# A nanobody interface with a replication initiator A domain

## The starting design

The starting design was a nanobody (VHH) modelled against a bacterial replication initiator A N-terminal domain-containing protein. All three of its binding loops, CDR1 to CDR3, met a patch formed mainly by a target helix and nearby loops.

Target sequence: MTDYMTTTTELPPYFFFPWFLLDMGLTLTAKLAYALLLDRARLSQLNGWTDEAGRVYIIFPIEKIAEMLGKSMTTAKNVLAELEAAGLIERKRQQFSKPNHIYVKLPDGQKFSRP

Starting binder sequence: QVQLVESGGALVQPGGSLRLSCAASGFISEYSTSRWYRQAPGKEREWVAYINSDIGRISYEDSVKGRFTISRDDARNTVYLQMNSLKPEDTAVYYCAKNGYDEFYNFRESWGQGTQVTVSS

The two are predicted to dock like this:
């Protein structure tokens, strides 16, 4: 069942898809994945999960990323590699037995206007 | 899922002290942040303090700095709020909350039932 949007409609839960992603030479799946990673990074930001340099990190297993994208494990791995090659994430292996950290990065100093 | 139970609320005189406890059970994530909130009658719930489990970062709301101390005991899976120099305006129901990943790496927020603190003569 669906209804028309009106002036009083409250929007359902959402996450941000930054405008700069539209200008990036990335696959659509990689753009979506970046937005999901950024949303989790916002939660880490709010919860103070940072390294000693103050950089926000997230924990996001590849299996969970694949599940949220509705894609295979191989696709999720390729997407993360694509984002890392574009400089939009950095993955850091922790000490033995600790989970890996993902650092989400943004374009340096740029602000994008909405079309 | 994690369940949280607060305890330690009581009636105390101004200038007195109380220690609140927030005991966690169920799945305990190593990546979590614990917070204390309070809500006085007829007022909005306000944040009081937090501590995260990773590096132990601590922060306080301005009106409680120097009087309240948040701490944790990882062996007991318990977070504490030591409240000193209590004032009548500290009267409220105190709630603990925990944000973190569950066992399926979903981000979850859990709340306790609250414990009443009353500061009066």
């Amino acid at each position: 069942m669906t209804d028309y949007m009106t002036t009083t409609t409250e929007l359902p839960p959402y996450f941000f898809f930054p405008w700069f992603l539209l200008d990036m030479g990335l696959t659509l799946t990689a753009k979506l994945a970046y937005a999901l990673l950024l949303d989790r990074a916002r939660l880490s930001q709010l919860n103070g999960w940072t390294d000693e340099a103050g950089r926000v990190y997230i924990i996001f297993p590849i299996e969970k990323i694949a599940e949220m994208l509705g894609k295979s494990m191989t696709t999720a791995k390729n997407v993360l590699a694509e984002l890392e090659a574009a400089g939009l994430i950095e993955r850091k292996r922790q000490q033995f037995s600790k989970p890996n950290h993902i650092y989400v990065k943004l374009p340096d100093g740029q602000k994008f206007s909405r079309p | 899922q994690v369940q949280l139970v607060e305890s330690g609320g009581a009636l105390v005189q101004p200038g007195g002290s109380l220690r609140l406890s927030c005991a966690a059970s169920g799945f305990i994530s190593e990546y979590s942040t614990s917070r204390w909130y309070r809500q006085a009658p007829g007022k909005e719930r306000e944040w009081v303090a937090y501590i995260n489990s990773d590096i132990g970062r601590i922060s306080y709301e301005d009106s409680v700095k120097g009087r309240f101390t948040i701490s944790r005991d990882d062996a007991r899976n318990t977070v504490y709020l030591q409240m000193n120099s209590l004032k009548p305006e500290d009267t409220a129901v105190y709630y603990c909350a925990k944000n973190g990943y569950d066992e399926f790496y979903n981000f979850r927020e859990s709340w306790g039932q609250g414990t009443q603190v009353t500061v009066s003569s």

Nothing was measured experimentally; all structures and binding effects were predicted by computation. Residues are numbered sequentially along each chain, without an antibody numbering scheme.

In CDR1, Y31 lay against target Y57, I59 and P99, while binder T33 and R35 hydrogen-bonded around target N47. In CDR2, N52, D54 and R57 made polar contacts among target G48, T50 and Y57. CDR3 spread the rings of Y101, Y105 and F107 across target R40, L43, W49, I59 and P61. Each mutant was made from, and compared with, the current lead, initially this design.

## The CDR3 rings and the CDR2 edge

The first mutation, Y105->E, replaced a tyrosine that rested on target I59 and P61 and hydrogen-bonded through its backbone to target R40. In its presence, predicted binding was greatly diminished. The mutant could not be placed reliably on the target, probably because a charged carboxylate was a poor cover for a nonpolar surface.

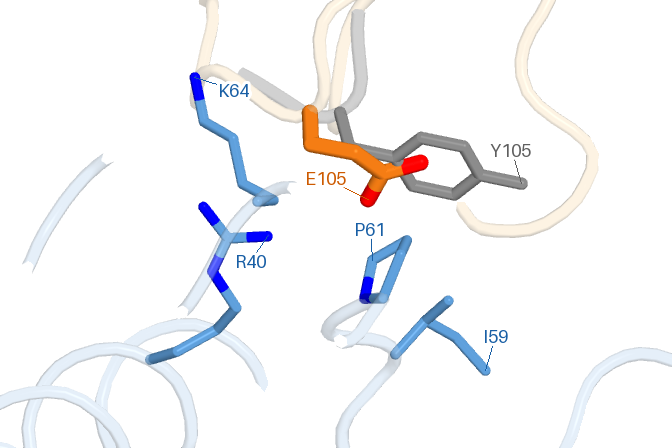
Y105->E laid onto the earlier design's pose, with the old side chain gray, the new one orange, and target R40, I59, P61 and K64 blue. Each close-up shows one of several predicted models, with close polar atoms joined by dashes; only those that persist from model to model count as bonds in the text.

The next mutant combined N52->Y and Y101->E. Binder N52 had touched target W49 and bonded to the G48 backbone, while binder Y101 lay against target R40, W49 and I59. Engineered into the current lead, the pair was predicted to loosen binding severely. No dependable binding arrangement emerged, and the blame could not be divided between added bulk and added charge.

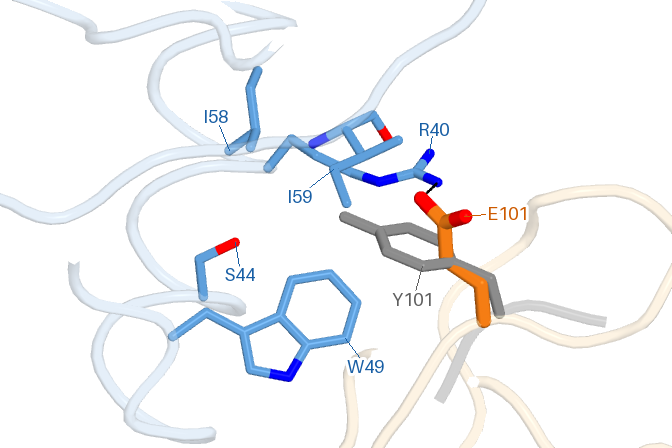
Y101->E beside target R40, S44, W49, I58 and I59.

R57->K altered an arginine that hydrogen-bonded to target T50 and the G48 backbone. What it did to modelled binding was leave it about as it was, and arginine was kept. Lysine found no lasting partner, suggesting that those bonds contributed little.

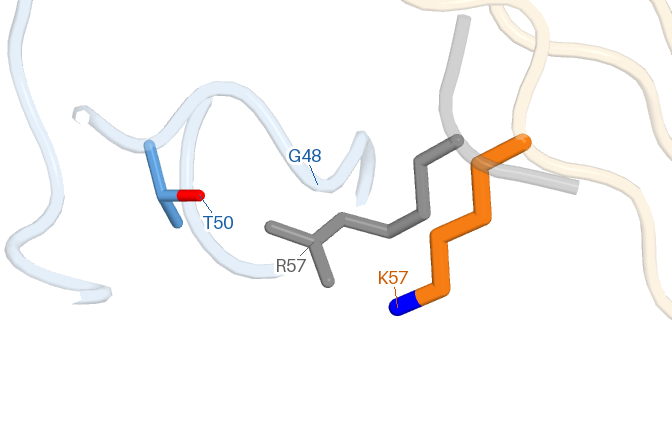
R57->K beside target G48 and T50.

F107->Y added a hydroxyl to a ring seated on target L43 and W49. Compared with the current lead, it produced tighter predicted binding and was carried forward. Tyrosine kept that seat and also touched and hydrogen-bonded to target N47, although binder R35 lost its bond to that residue and binder Y101 left target I59. A ring with a polar tip seemed to suit this boundary between nonpolar and polar surface.

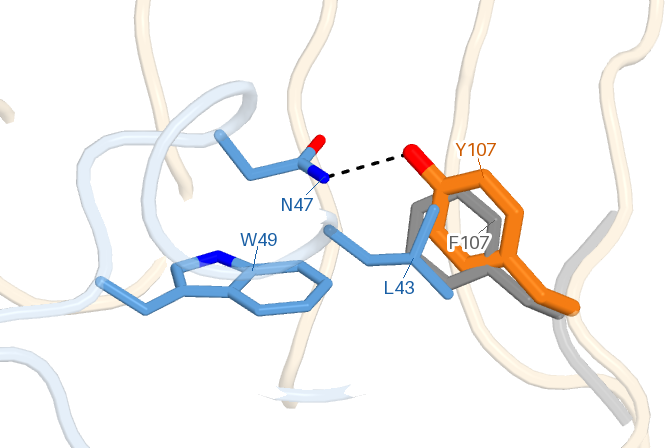
F107->Y beside target L43, N47 and W49.

Y101->L and Y105->F came together, changing the rings that met target R40 and W49, and target I59 and P61, respectively. The expected effect on the binder's hold was a large loosening. With no trustworthy complex to inspect, this mutant alone could not show which mutation was responsible.

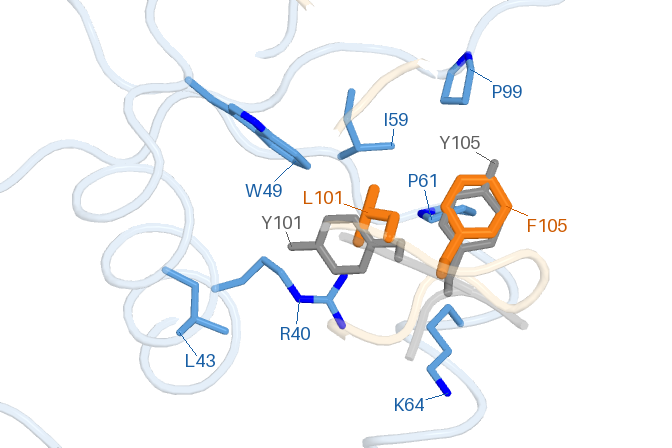
Y101->L and Y105->F among target R40, W49, I59 and P61.

F104->D put an acid where phenylalanine had only grazed target K64. In its presence, computed binding appeared essentially unaffected, and the current lead stood. Aspartate stayed just as peripheral and formed no salt bridge, so the position probably mattered little to the interface.

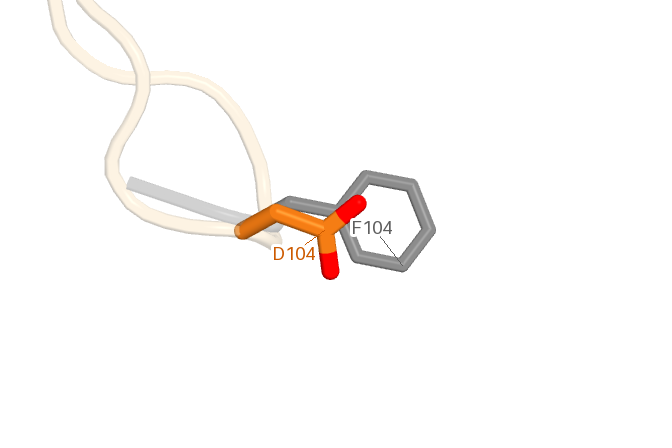
F104->D, with no target residue near enough to be drawn.

Y101->L was then made alone, removing the ring from target R40 and W49. Engineered into the current lead, it sharply loosened predicted binding and left the binder without a well-defined placement. This mutation was therefore enough to account for the earlier result with Y105->F, whose own effect remained unknown. In this setting, leucine apparently could not replace the broad aromatic surface.

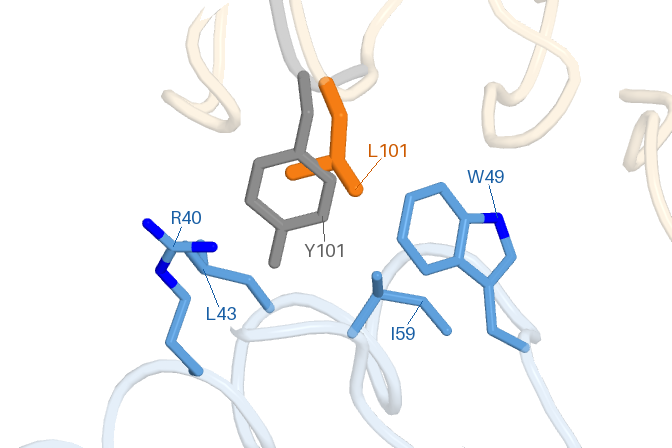
Y101->L beside target R40, L43, W49 and I59.

R57->F again replaced the arginine bonded to target G48 and T50. What this did to predicted binding was weaken it. Phenylalanine made no persistent contact, while the backbone of binder F104 gained a bond to target K64. Since lysine had shed the same bonds harmlessly, the cost may have come from losing positive charge or leaving a hydrophobic ring without a partner.

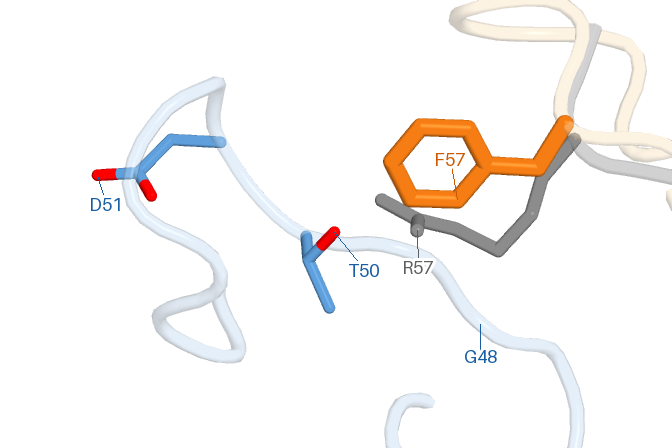
R57->F beside target G48, T50 and D51.

## Around target N47, G48 and W49

Y31->A and Y101->I removed rings that touched target W49, Y57 and I59, and target R40 and W49, respectively. Compared with the current lead, they produced far looser modelled binding. No convincing complex was found. Stripping aromatic surface from around target W49 was a plausible cause, though neither mutation was tested alone.

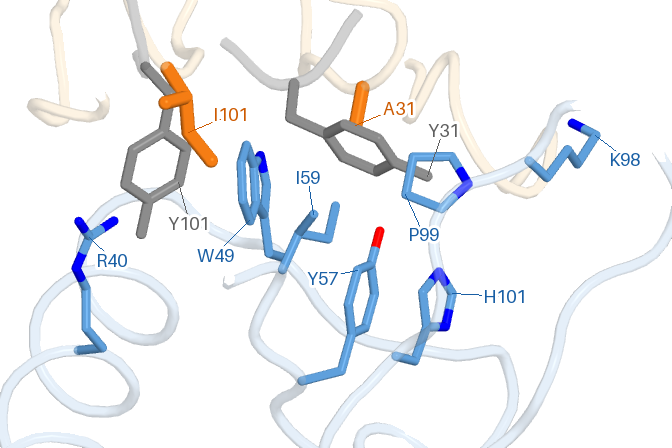
Y31->A and Y101->I among target R40, W49, Y57, I59 and P99.

The next change was G100->Y, at a glycine that merely brushed target W49. The predicted effect was a tighter hold, and this mutant became the current lead. Tyrosine also scarcely reached that tryptophan, so direct contact did not explain the gain. Elsewhere, binder R35 regained its bond to target N47, and binder Y50 met target N47 and the G48 backbone, while binder T33, N52 and R57 gave up some contacts. Replacing flexible glycine may have steadied CDR3 and reseated the binder.

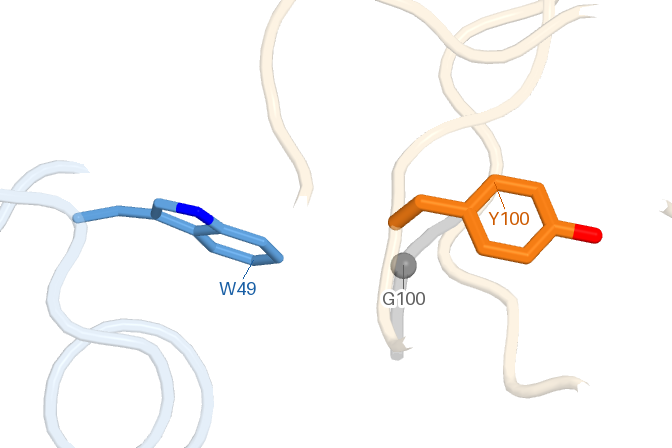
G100->Y beside target W49.

R35->Y was paired with Y107->S. Binder R35 had hydrogen-bonded to target N47 and the L46 backbone; binder Y107 had covered target L43 and W49 and also bonded to N47. In the presence of both mutations, predicted binding fell steeply. The binder's position became uncertain, perhaps because it lost its grip on the target helix, but the two effects were inseparable.

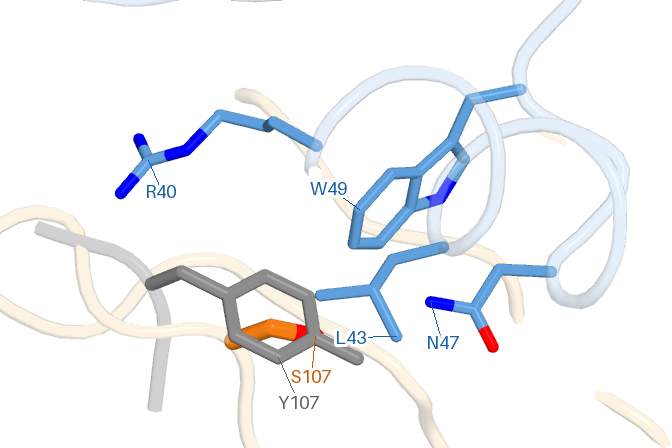
Y107->S beside target R40, L43, N47 and W49.

Y101->L recurred, now next to binder Y100, where the old ring lay on target W49 and I59 and bonded to the I59 backbone. Engineered into this lead, it loosened computed binding. Leucine kept only the nonpolar contact with target I59. Binder Y105 gained a backbone bond to target R40 and binder Y107 engaged target S44, but binder R35, Y50 and Y107 lost contacts with target N47. The smaller side chain seemed to unsettle the surrounding interface.

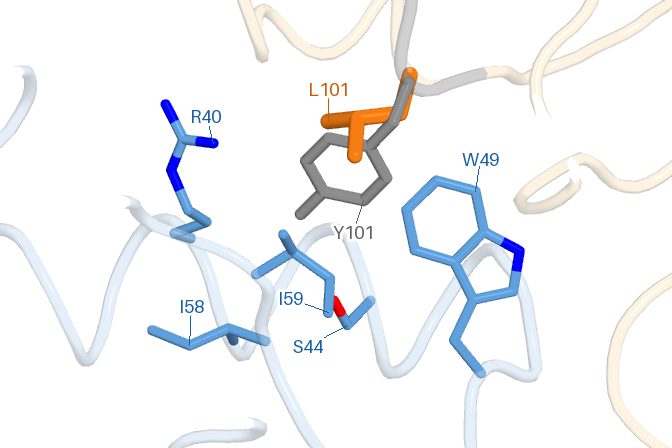
Y101->L beside target R40, S44, W49, I58 and I59.

N52->T shortened a side chain that hydrogen-bonded to the backbone of target N47 and G48. What it did to modelled binding was weaken it. Threonine only leaned on target G48, and binder Y50 lost its contacts with the same stretch, although CDR3 gained some with target R40. Threonine probably lacked the reach and bonding geometry of the amide.

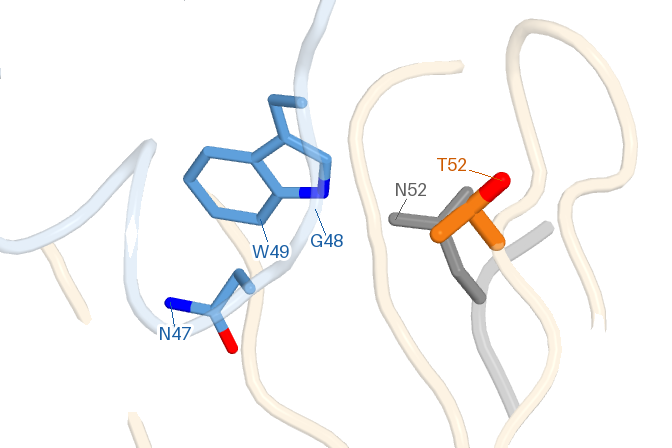
N52->T beside target N47, G48 and W49.

Y100->R replaced the tyrosine at the fringe of target W49. Compared with the current lead, it produced much looser predicted binding. Arginine was equally marginal there, so local contacts again gave no explanation. CDR3 gained contacts with target R40, but binder Y50 lost those it had acquired with G100->Y, consistent with an indirect role for the ring in positioning the binder.

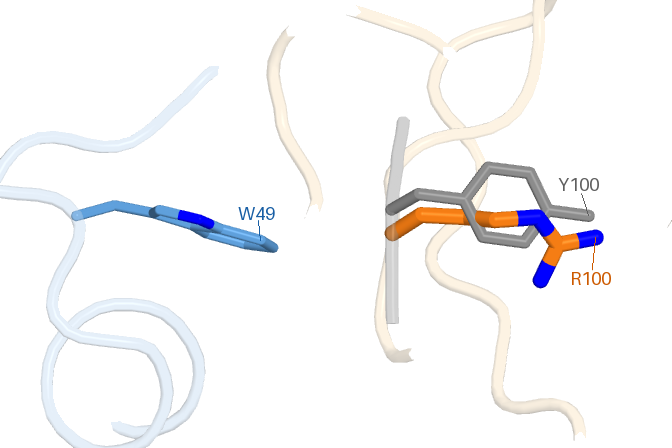
Y100->R beside target W49.

S32->K and Y107->R changed a serine that hardly met target W49 and the tyrosine engaging target L43, N47 and W49. The computed effect was a far looser hold, with no reliable bound arrangement. Losing the ring or bringing positive charge near target R40 could have contributed, but neither mutation was isolated.

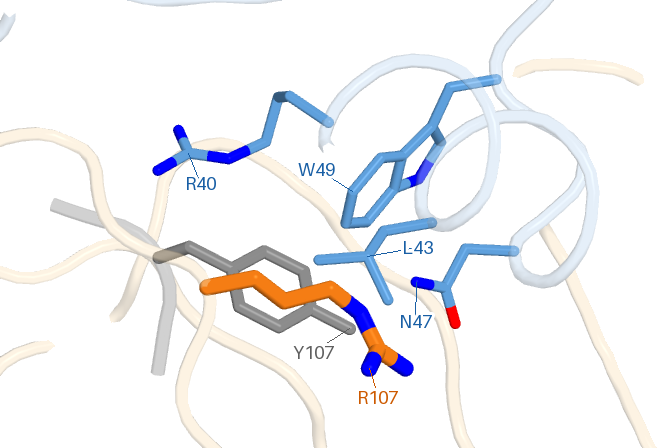
Y107->R laid onto the earlier design's pose, beside target R40, L43, N47 and W49.

T33->V was combined with Y101->L. Binder T33 had touched target N47 and hydrogen-bonded to its backbone and to target W49, while binder Y101 engaged target W49 and I59. In the presence of the pair, predicted binding was enhanced, and both were carried forward. Valine now rested on target W49, and leucine spanned target W49 and I59. Binder Y50 settled against target G48 and binder N52 bonded to target Y57, while binder Y31 lost target Y57 and H101.

Because Y101->L alone had set back this same lead, T33->V made the difference when leucine was present. The two aliphatic side chains may have formed a better-matched nonpolar surface for the tryptophan. Valine was never tested alongside binder Y101.

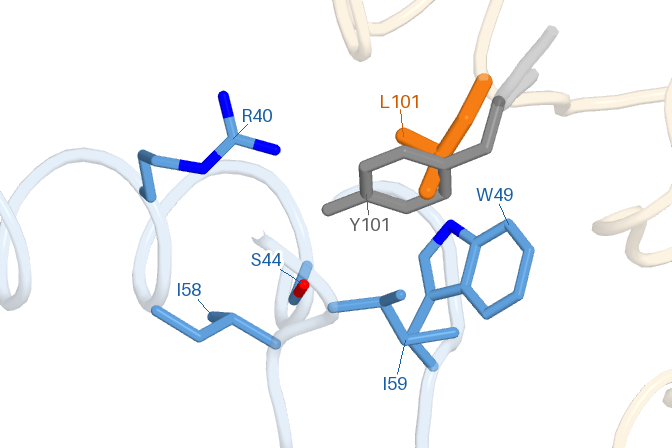
Y101->L among target R40, S44, W49, I58 and I59.

## The helix face at target S44 and the adjoining loop

Y107->F removed the hydroxyl from a tyrosine that now lay across target R40, L43, S44 and W49 and hydrogen-bonded to S44 and the R40 backbone. Engineered into the current lead, it greatly loosened modelled binding. Phenylalanine kept the packing and also touched target N47, but the hydrogen bonds were gone. As with the earlier reverse mutation, the comparison pointed to the hydroxyl.

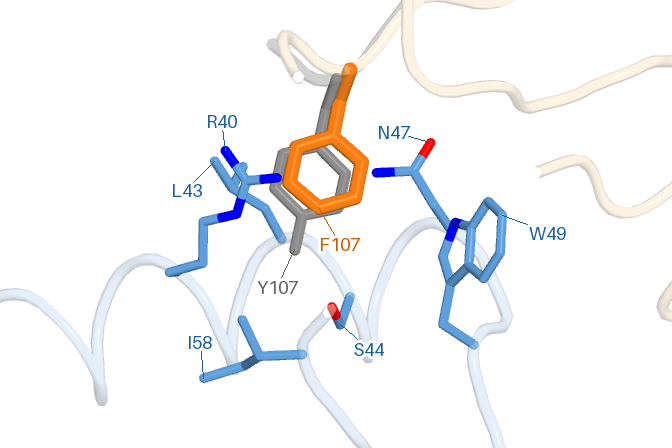
Y107->F beside target R40, L43, S44, N47 and W49.

N52->W enlarged the asparagine that now bonded to target Y57. What it did to predicted binding was weaken it severely. Tryptophan bonded to the target G48 backbone, but binder Y50 lost its contacts there, and binder R57 replaced binder I55 against target D51. The bulky ring probably displaced its neighbours. Together with the threonine result, this suggested a site particular about both size and bonding geometry.

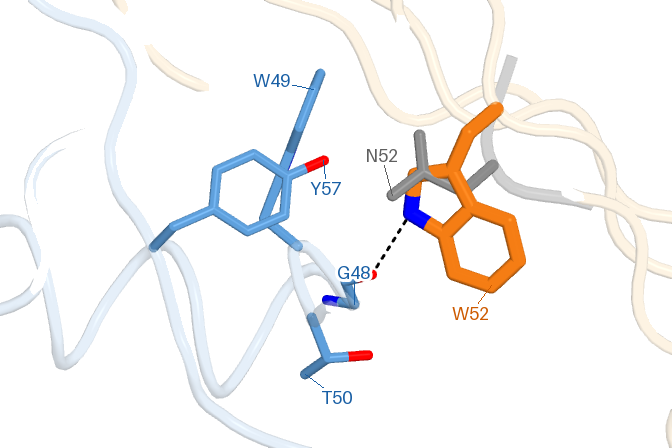
N52->W beside target G48, W49, T50 and Y57.

Y107->E put a carboxylate in place of the ring on target R40, L43, S44 and W49. Compared with the current lead, it produced far looser computed binding. Glutamate formed a salt bridge with target R40, touched L43 and hydrogen-bonded to S44, N47 and W49, while binder Y105 lost target F60 and K64. The new polar contacts probably could not repay the lost ring packing and the cost of stripping water from a charge.

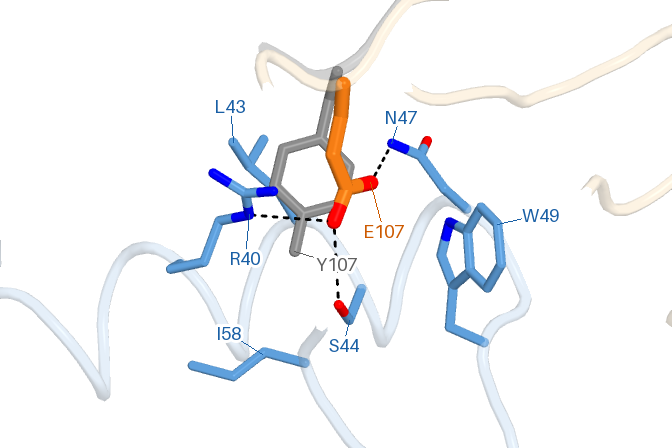
Y107->E beside target R40, L43, S44, N47 and W49.

## The interface as a whole

The best design carried T33->V, G100->Y, Y101->L and F107->Y, and its predicted binding was far better than that of the start.

Final binder sequence: QVQLVESGGALVQPGGSLRLSCAASGFISEYSVSRWYRQAPGKEREWVAYINSDIGRISYEDSVKGRFTISRDDARNTVYLQMNSLKPEDTAVYYCAKNYLDEFYNYRESWGQGTQVTVSS

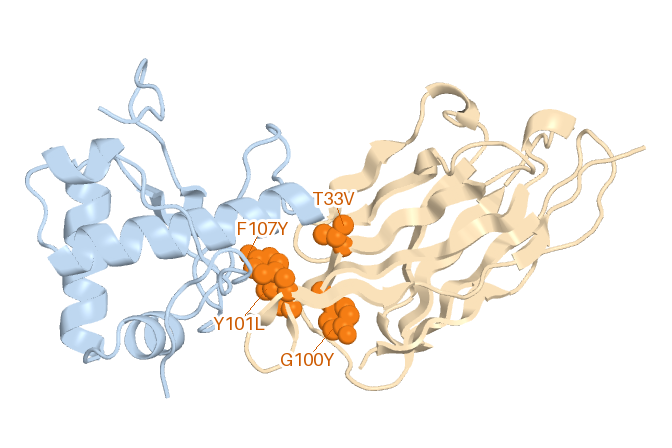
The whole final complex, with the target pale blue, the binder pale orange and the side chains that differ from the start as orange spheres.

The predictions favored a binder that surrounded target W49 and I59 with nonpolar surface, supplied by binder Y31, V33, L101, Y105 and Y107. Position 107 called for tyrosine, with its ring against the target helix and its hydroxyl available for hydrogen bonds. Leucine at 101 was favored only with valine at 33; with threonine there, tyrosine did better. Tyrosine was also preferred to glycine or arginine at 100, despite making almost no contact.

Around this core, the favored design kept polar links from binder R35, N99 and Y50 to target N47 and G48, and from binder N52 and D54 to target Y57. Asparagine was the best residue tried at 52, while binder position 57 tolerated lysine and 104 tolerated aspartate. The predictions argued against phenylalanine at 57, threonine or tryptophan at 52, and glutamate in place of the rings at 105 or 107, even where it offered a salt bridge.